# Reading a binder interface, replacement by replacement

The surface this binder covers is a patch of helices and loops, with exposed aromatic rings set among mostly acidic side chains. It belongs to a Rhodobacterales protein annotated as a twin-arginine translocation pathway signal. The binder is a helical miniprotein of 90 residues.

Target sequence: MPKDRVCATDTALPVTRRAALTGAAALAASLPPASSVMAGASEDPILPLYREWVQARKDWYALADLPGNEDWDSPETIEAQDREDRAFWALCDLTPCSMEGVAALAHVLWVLDGPSVVPTHPEYADQCAWPENRLLAAIWRAGSGQTGLPGAA

Starting binder: MFKSKKEQRQVELLIEAAKKHPEKLEKYFEENDVAIQIKVYYEKLIEAIEKAKTEEDKEKAAKKAQDILQYMQHEGQGGDLLAFMKELLK

All structures and outcomes here are computational predictions, untested by experiment. Every replacement is in the binder, and each variant is compared with the parent sequence, the best design up to that point.

## 1. E7I and H74Y

E7, in helix 1, has no lasting partner, while H74, in helix 4, rests on target Y61. What do isoleucine and tyrosine do here?

Prediction: The variant ranks higher and becomes the parent sequence. I7 meets target L112 and Y74 stays against Y61. The added hydrophobic contact may help, though either replacement could be responsible.

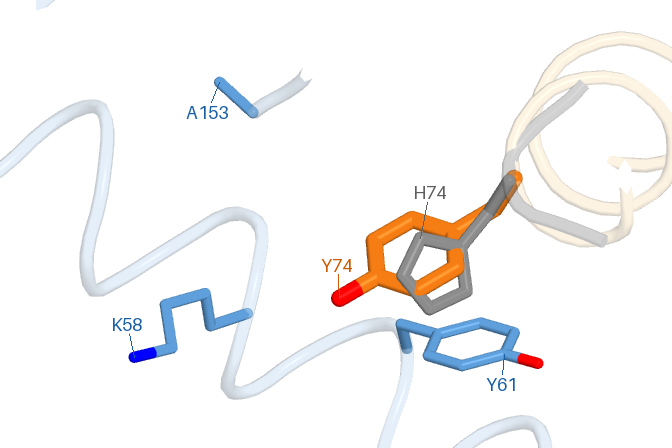
H74Y beside target K58, Y61 and A153, with the old side chain gray, the new one orange and target residues blue. The close-ups each come from a single predicted structure, whose polar contacts are dashed; some don't hold up in repeat predictions, and the text doesn't count them.

## 2. S4E, Q70L and Y71K

S4 hydrogen-bonds to target D113, and Q70 touches target W60. Y71 lies among target W60, Y61, A64 and W72 and hydrogen-bonds to D65. How does changing all three play out?

Prediction: The effect is strongly negative, with no reliable placement of the binder. Losing the ring at 71 is a plausible cause, as is putting a glutamate near acidic D113.

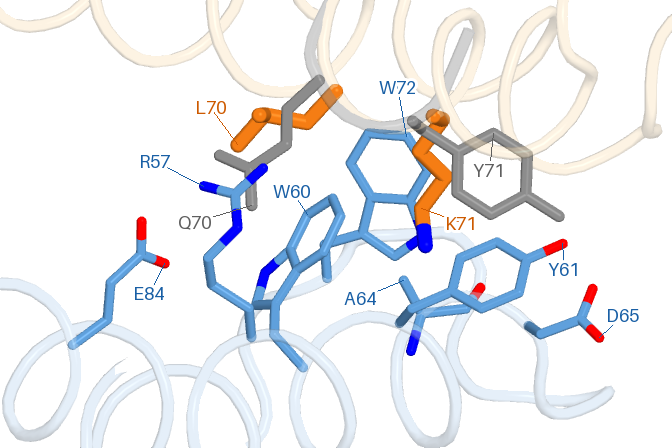
Y71K and Q70L overlaid on the parent's pose, near target W60, Y61, D65 and W72.

## 3. Y71F

Phenylalanine keeps the ring of Y71 but lacks the hydroxyl that bonds to target D65. Does that matter?

Prediction: This is a better predicted binder, and F71 is carried forward. The ring keeps the same neighbors without the hydrogen bond, suggesting that aromatic packing is this position's main job.

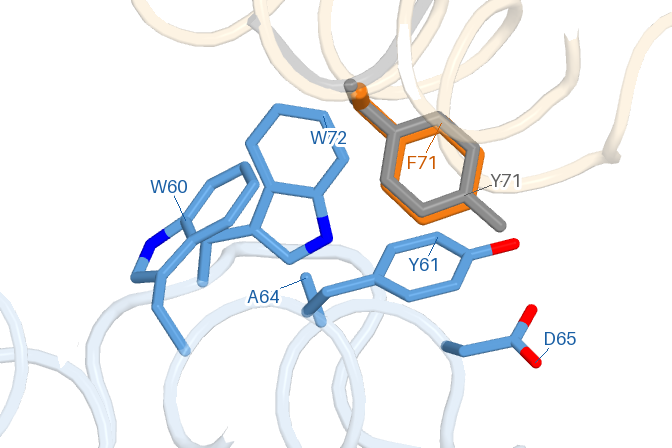
Y71F among target W60, Y61, A64, D65 and W72.

## 4. Y41K and Y74H

Y41, in helix 3, lies against target D71 and W72, and Y74 touches target Y61 and A153. What follows when both tyrosines are replaced?

Prediction: The variant ranks far lower. K41 keeps both neighbors and bonds to the backbone of D71, while H74 loses A153. Lysine may cover W72 less well, but its effect is not isolated.

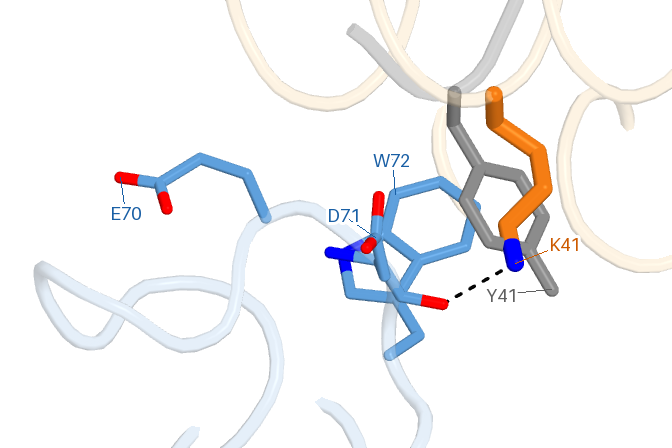
Y41K beside target E70, D71 and W72.

## 5. K64Q

K64, in helix 4, makes no persistent contact with the target. What does glutamine change?

Prediction: The replacement is predicted to be very damaging, leaving the binding mode uncertain. Contacts do not explain this. The lysine's charge might complement the acidic target from a distance or support the binder's own fold.

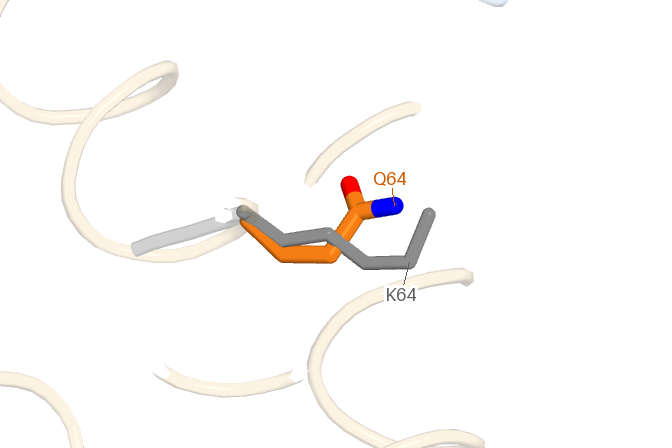
K64Q overlaid on the parent's pose, with no target residue near enough to draw.

## 6. F2Y, Y41F and D67E

F2 grazes target W89, and Y41 contacts target D71 and W72. D67, in helix 4, sits against target W60 and W72 and hydrogen-bonds to Q81. How do three conservative replacements fare?

Prediction: This is a much poorer predicted binder, with no dependable pose. The longer acid may fit badly beside the tryptophans, although the other replacements cannot be cleared.

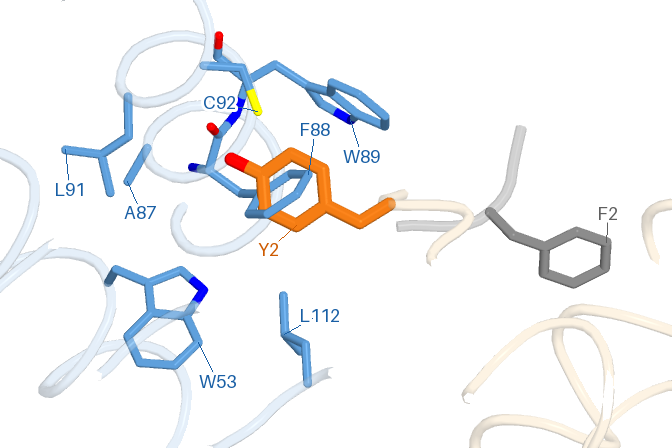
F2Y overlaid on the parent's pose, near target F88, W89 and L112.

## 7. Q70R

Q70 leans on target W60. What happens with a longer, positively charged side chain?

Prediction: The variant is predicted to bind much more weakly. R70 keeps W60 and forms a salt bridge with target E84, but also approaches target R57. Repulsion may outweigh the new pairing. Farther away, binder I7 loses target L112.

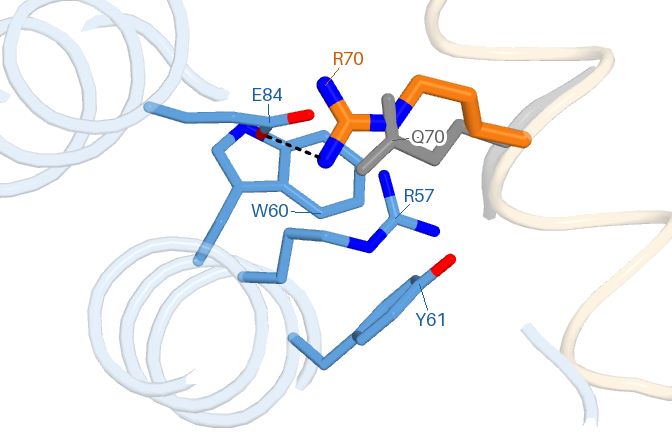
Q70R with target R57, W60, Y61 and E84.

## 8. Q37M, Q73Y and Y74W

Q37, in helix 3, bonds to the backbone of target A64 and D65 and touches E70 and W72. Q73 bonds to the backbone of target S116, and Y74 contacts target Y61 and A153. What comes of more hydrophobic side chains?

Prediction: The effect is sharply negative, and no convincing complex emerges. Methionine cannot reproduce the amide's hydrogen bonds, and the larger rings may crowd the interface.

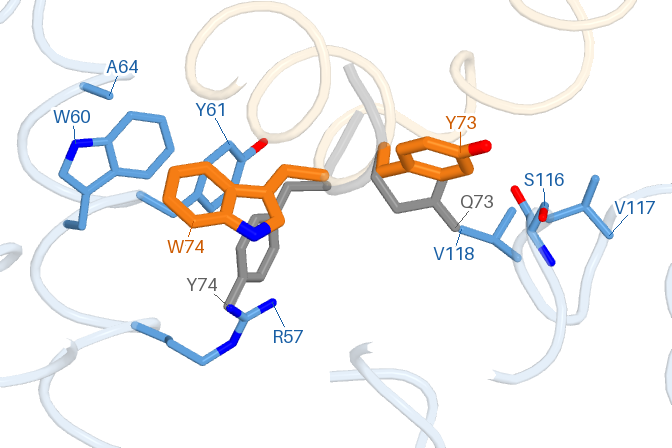
Y74W and Q73Y overlaid on the parent's pose, near target Y61, S116, V117 and V118.

## 9. D67Q and D80A

D67 contacts target W60, W72 and Q81, while D80, in helix 5, hydrogen-bonds to target H121. What is the effect of removing both acids?

Prediction: The variant falls far below the parent sequence. Q67 retains the aspartate's partners, but A80 loses H121, and binder K63 trades target Q81 for D85. Either disturbance could contribute.

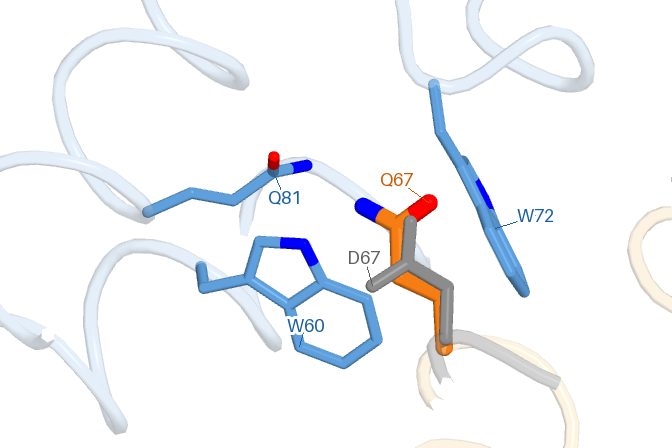
D67Q with target W60, W72 and Q81.

## 10. K63R, D67R and Y74H

K63 and D67 both hydrogen-bond to target Q81, and Y74 touches target Y61 and A153. How does the target receive two arginines and a histidine?

Prediction: The variant ranks lower. R67 forms a salt bridge with target E84, but R63 has no stable partner and H74 contacts only Y61. Losing the bonds to Q81 may cost more than the salt bridge returns.

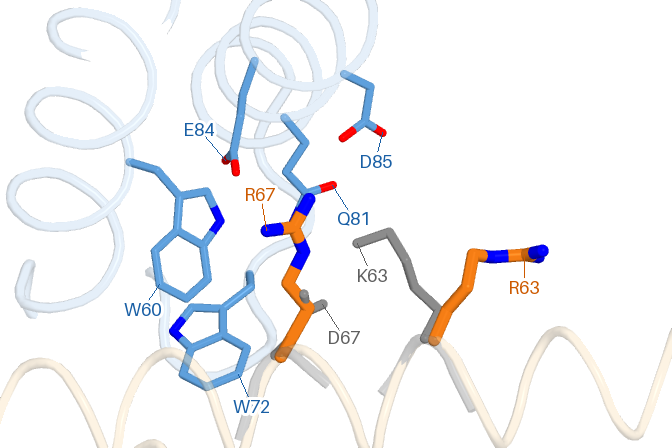
D67R and K63R near target W60, W72, Q81, E84 and D85.

## 11. F71Y, Y74H and E75K

F71 sits among target W60, Y61, A64, D65 and W72, and Y74 touches target Y61 and A153. E75 hydrogen-bonds to Y61 and lies near D65. What do two reversions and a charge reversal produce?

Prediction: The combination is predicted to be advantageous and becomes the parent sequence. K75 forms a salt bridge with D65, Y71 again hydrogen-bonds to it, and H74 stays on Y61. Turning repulsion into attraction is the likeliest reason, though E75K is never tried alone.

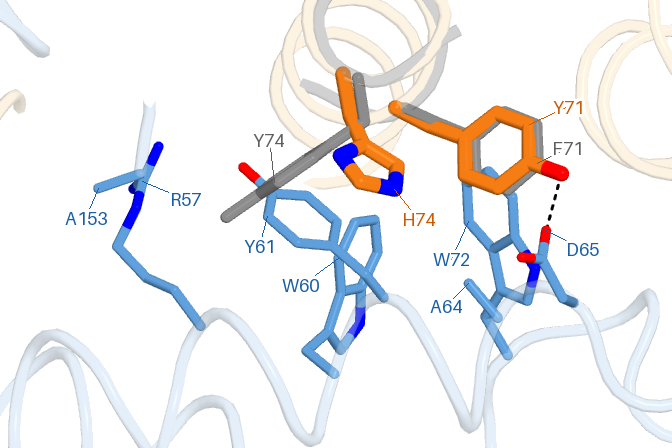
F71Y and Y74H near target W60, Y61, D65, W72 and A153.

## 12. K3N, Q37R and D67N

K3, in the N-terminal loop, forms salt bridges with target E84 and D85 and touches F88. Q37 bonds to the backbone of target D65, and D67 to target Q81. How does redistributing charge work out?

Prediction: Much weaker binding is expected. N3 keeps only F88, R37 merely brushes target D65 and E70, and N67 retains the aspartate's partners. The lost salt bridges and backbone bond probably both matter.

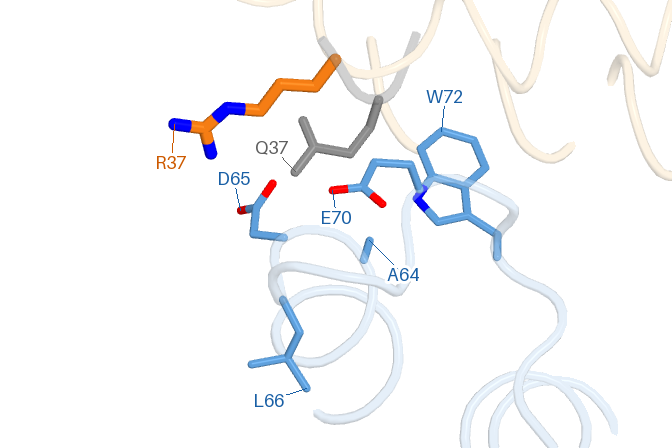
Q37R near target A64, D65, E70 and W72.

## 13. Q37K, Y41L and Q73P

Q37 contacts target D65, E70 and W72, Y41 covers target D71 and W72, and Q73 skims the target loop from P115 to V118. What do lysine, leucine and proline bring?

Prediction: The design ranks far lower. K37 bonds to the backbone of target A64 and N69 instead of D65, and L41 loses D71. Proline may distort helix 4, which could explain why binder D80 loses its bond to target H121.

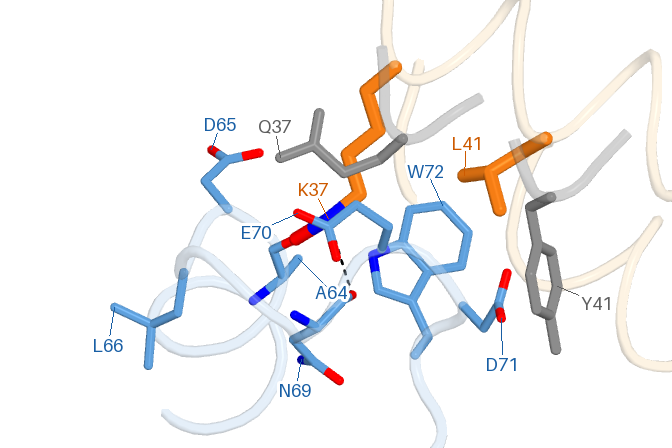
Q37K and Y41L near target A64, N69, E70, D71 and W72.

## 14. Y41L and Q70R

Y41 rests against target D71 and W72, and Q70 now touches both target W60 and Y61. How does this pair fare in the current parent sequence?

Prediction: The predicted effect is negative. L41 keeps both neighbors. R70 again pairs with target E84 while nearing R57, and it bonds to target Q81 as binder D67 lets go. The earlier single replacement makes arginine the likelier culprit.

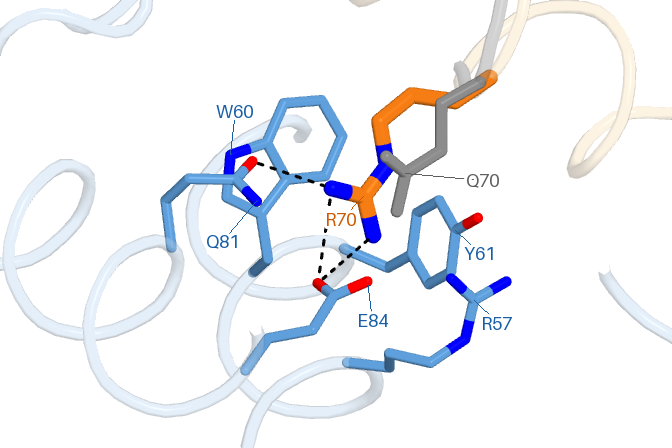
Q70R among target R57, W60, Y61, Q81 and E84.

## 15. D67E, I68A and K75R

D67 contacts target W60, W72 and Q81, I68 lightly touches W72, and K75 pairs with target D65. What happens when sizes change but charges stay?

Prediction: This is a far poorer predicted binder. E67 loses W60, A68 contacts W72, and R75 no longer forms the salt bridge. Geometry appears to matter as well as charge.

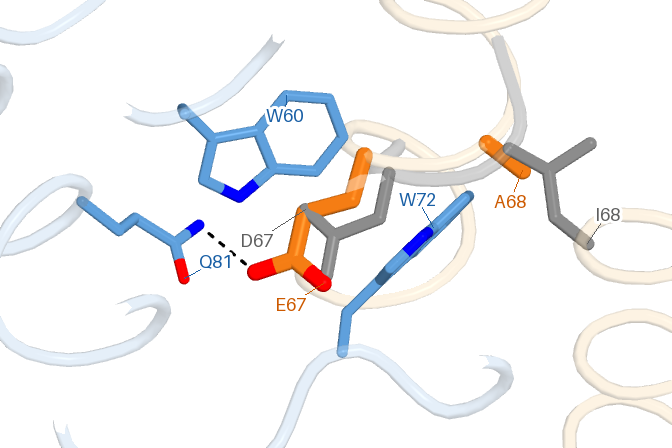
D67E and I68A beside target W60, W72 and Q81.

## 16. M1L and Y41I

M1 lies on target W89, and Y41 on target D71 and W72. How do branched aliphatic side chains compare?

Prediction: The pair is predicted to be tolerated, ranking about level, so the parent sequence stays. L1 leaves W89, I41 keeps both neighbors, and binder K44 loses its salt bridge to D71. Position 41 apparently does not require a ring.

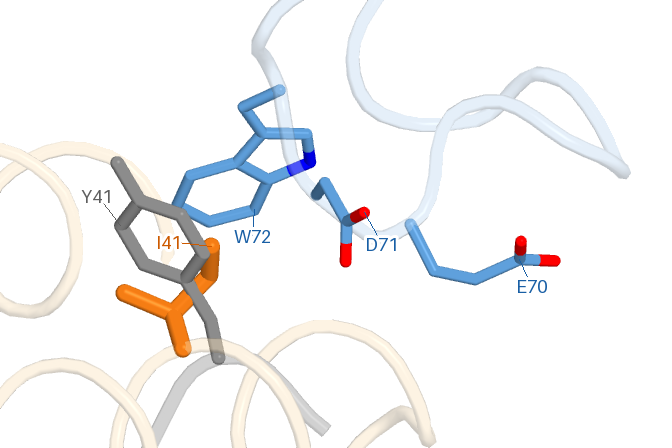
Y41I beside target E70, D71 and W72.

## What the predictions favor

The best design is variant 11, which ranks far above the start and has a confidently predicted interface. Its only net changes are E7I and E75K.

Final binder: MFKSKKIQRQVELLIEAAKKHPEKLEKYFEENDVAIQIKVYYEKLIEAIEKAKTEEDKEKAAKKAQDILQYMQHKGQGGDLLAFMKELLK

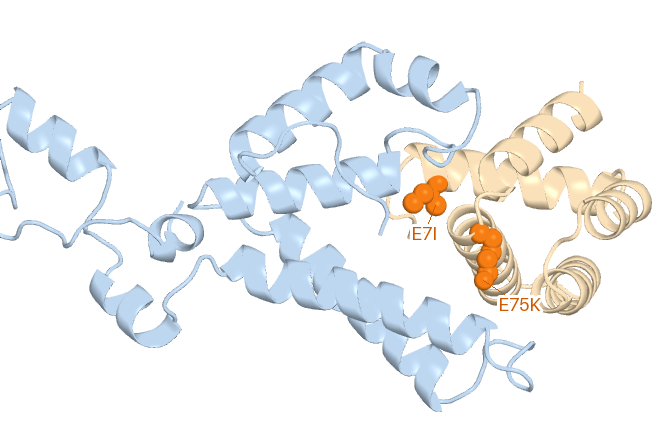
The final complex, with the target pale blue, the binder pale orange and side chains that differ from the start as orange spheres.

Helix 4 carries the center of the interface. The predictions favor an aromatic ring at 71 against target W60, A64 and W72, a lysine at 75 facing target D65, and a short aspartate at 67 bonding to target Q81. Neutral glutamine suits 70, and histidine or tyrosine can sit at 74 on target Y61.

Around that center, the favored design keeps glutamine at 37 for the target backbone, tyrosine or isoleucine at 41 over target W72, and aspartate at 80 for target H121. Near the binder's N-terminus, K3 pairs with target E84 and D85, and hydrophobic I7 meets target L112. Most of these preferences come from combined replacements and remain tentative.

The clearest things to avoid are arginine at 70, close to target R57, and glutamine in place of K64, even though that lysine has no steady partner. On this acidic surface, the predictions favor well-placed positive charge, and a new salt bridge alone does not ensure a better design.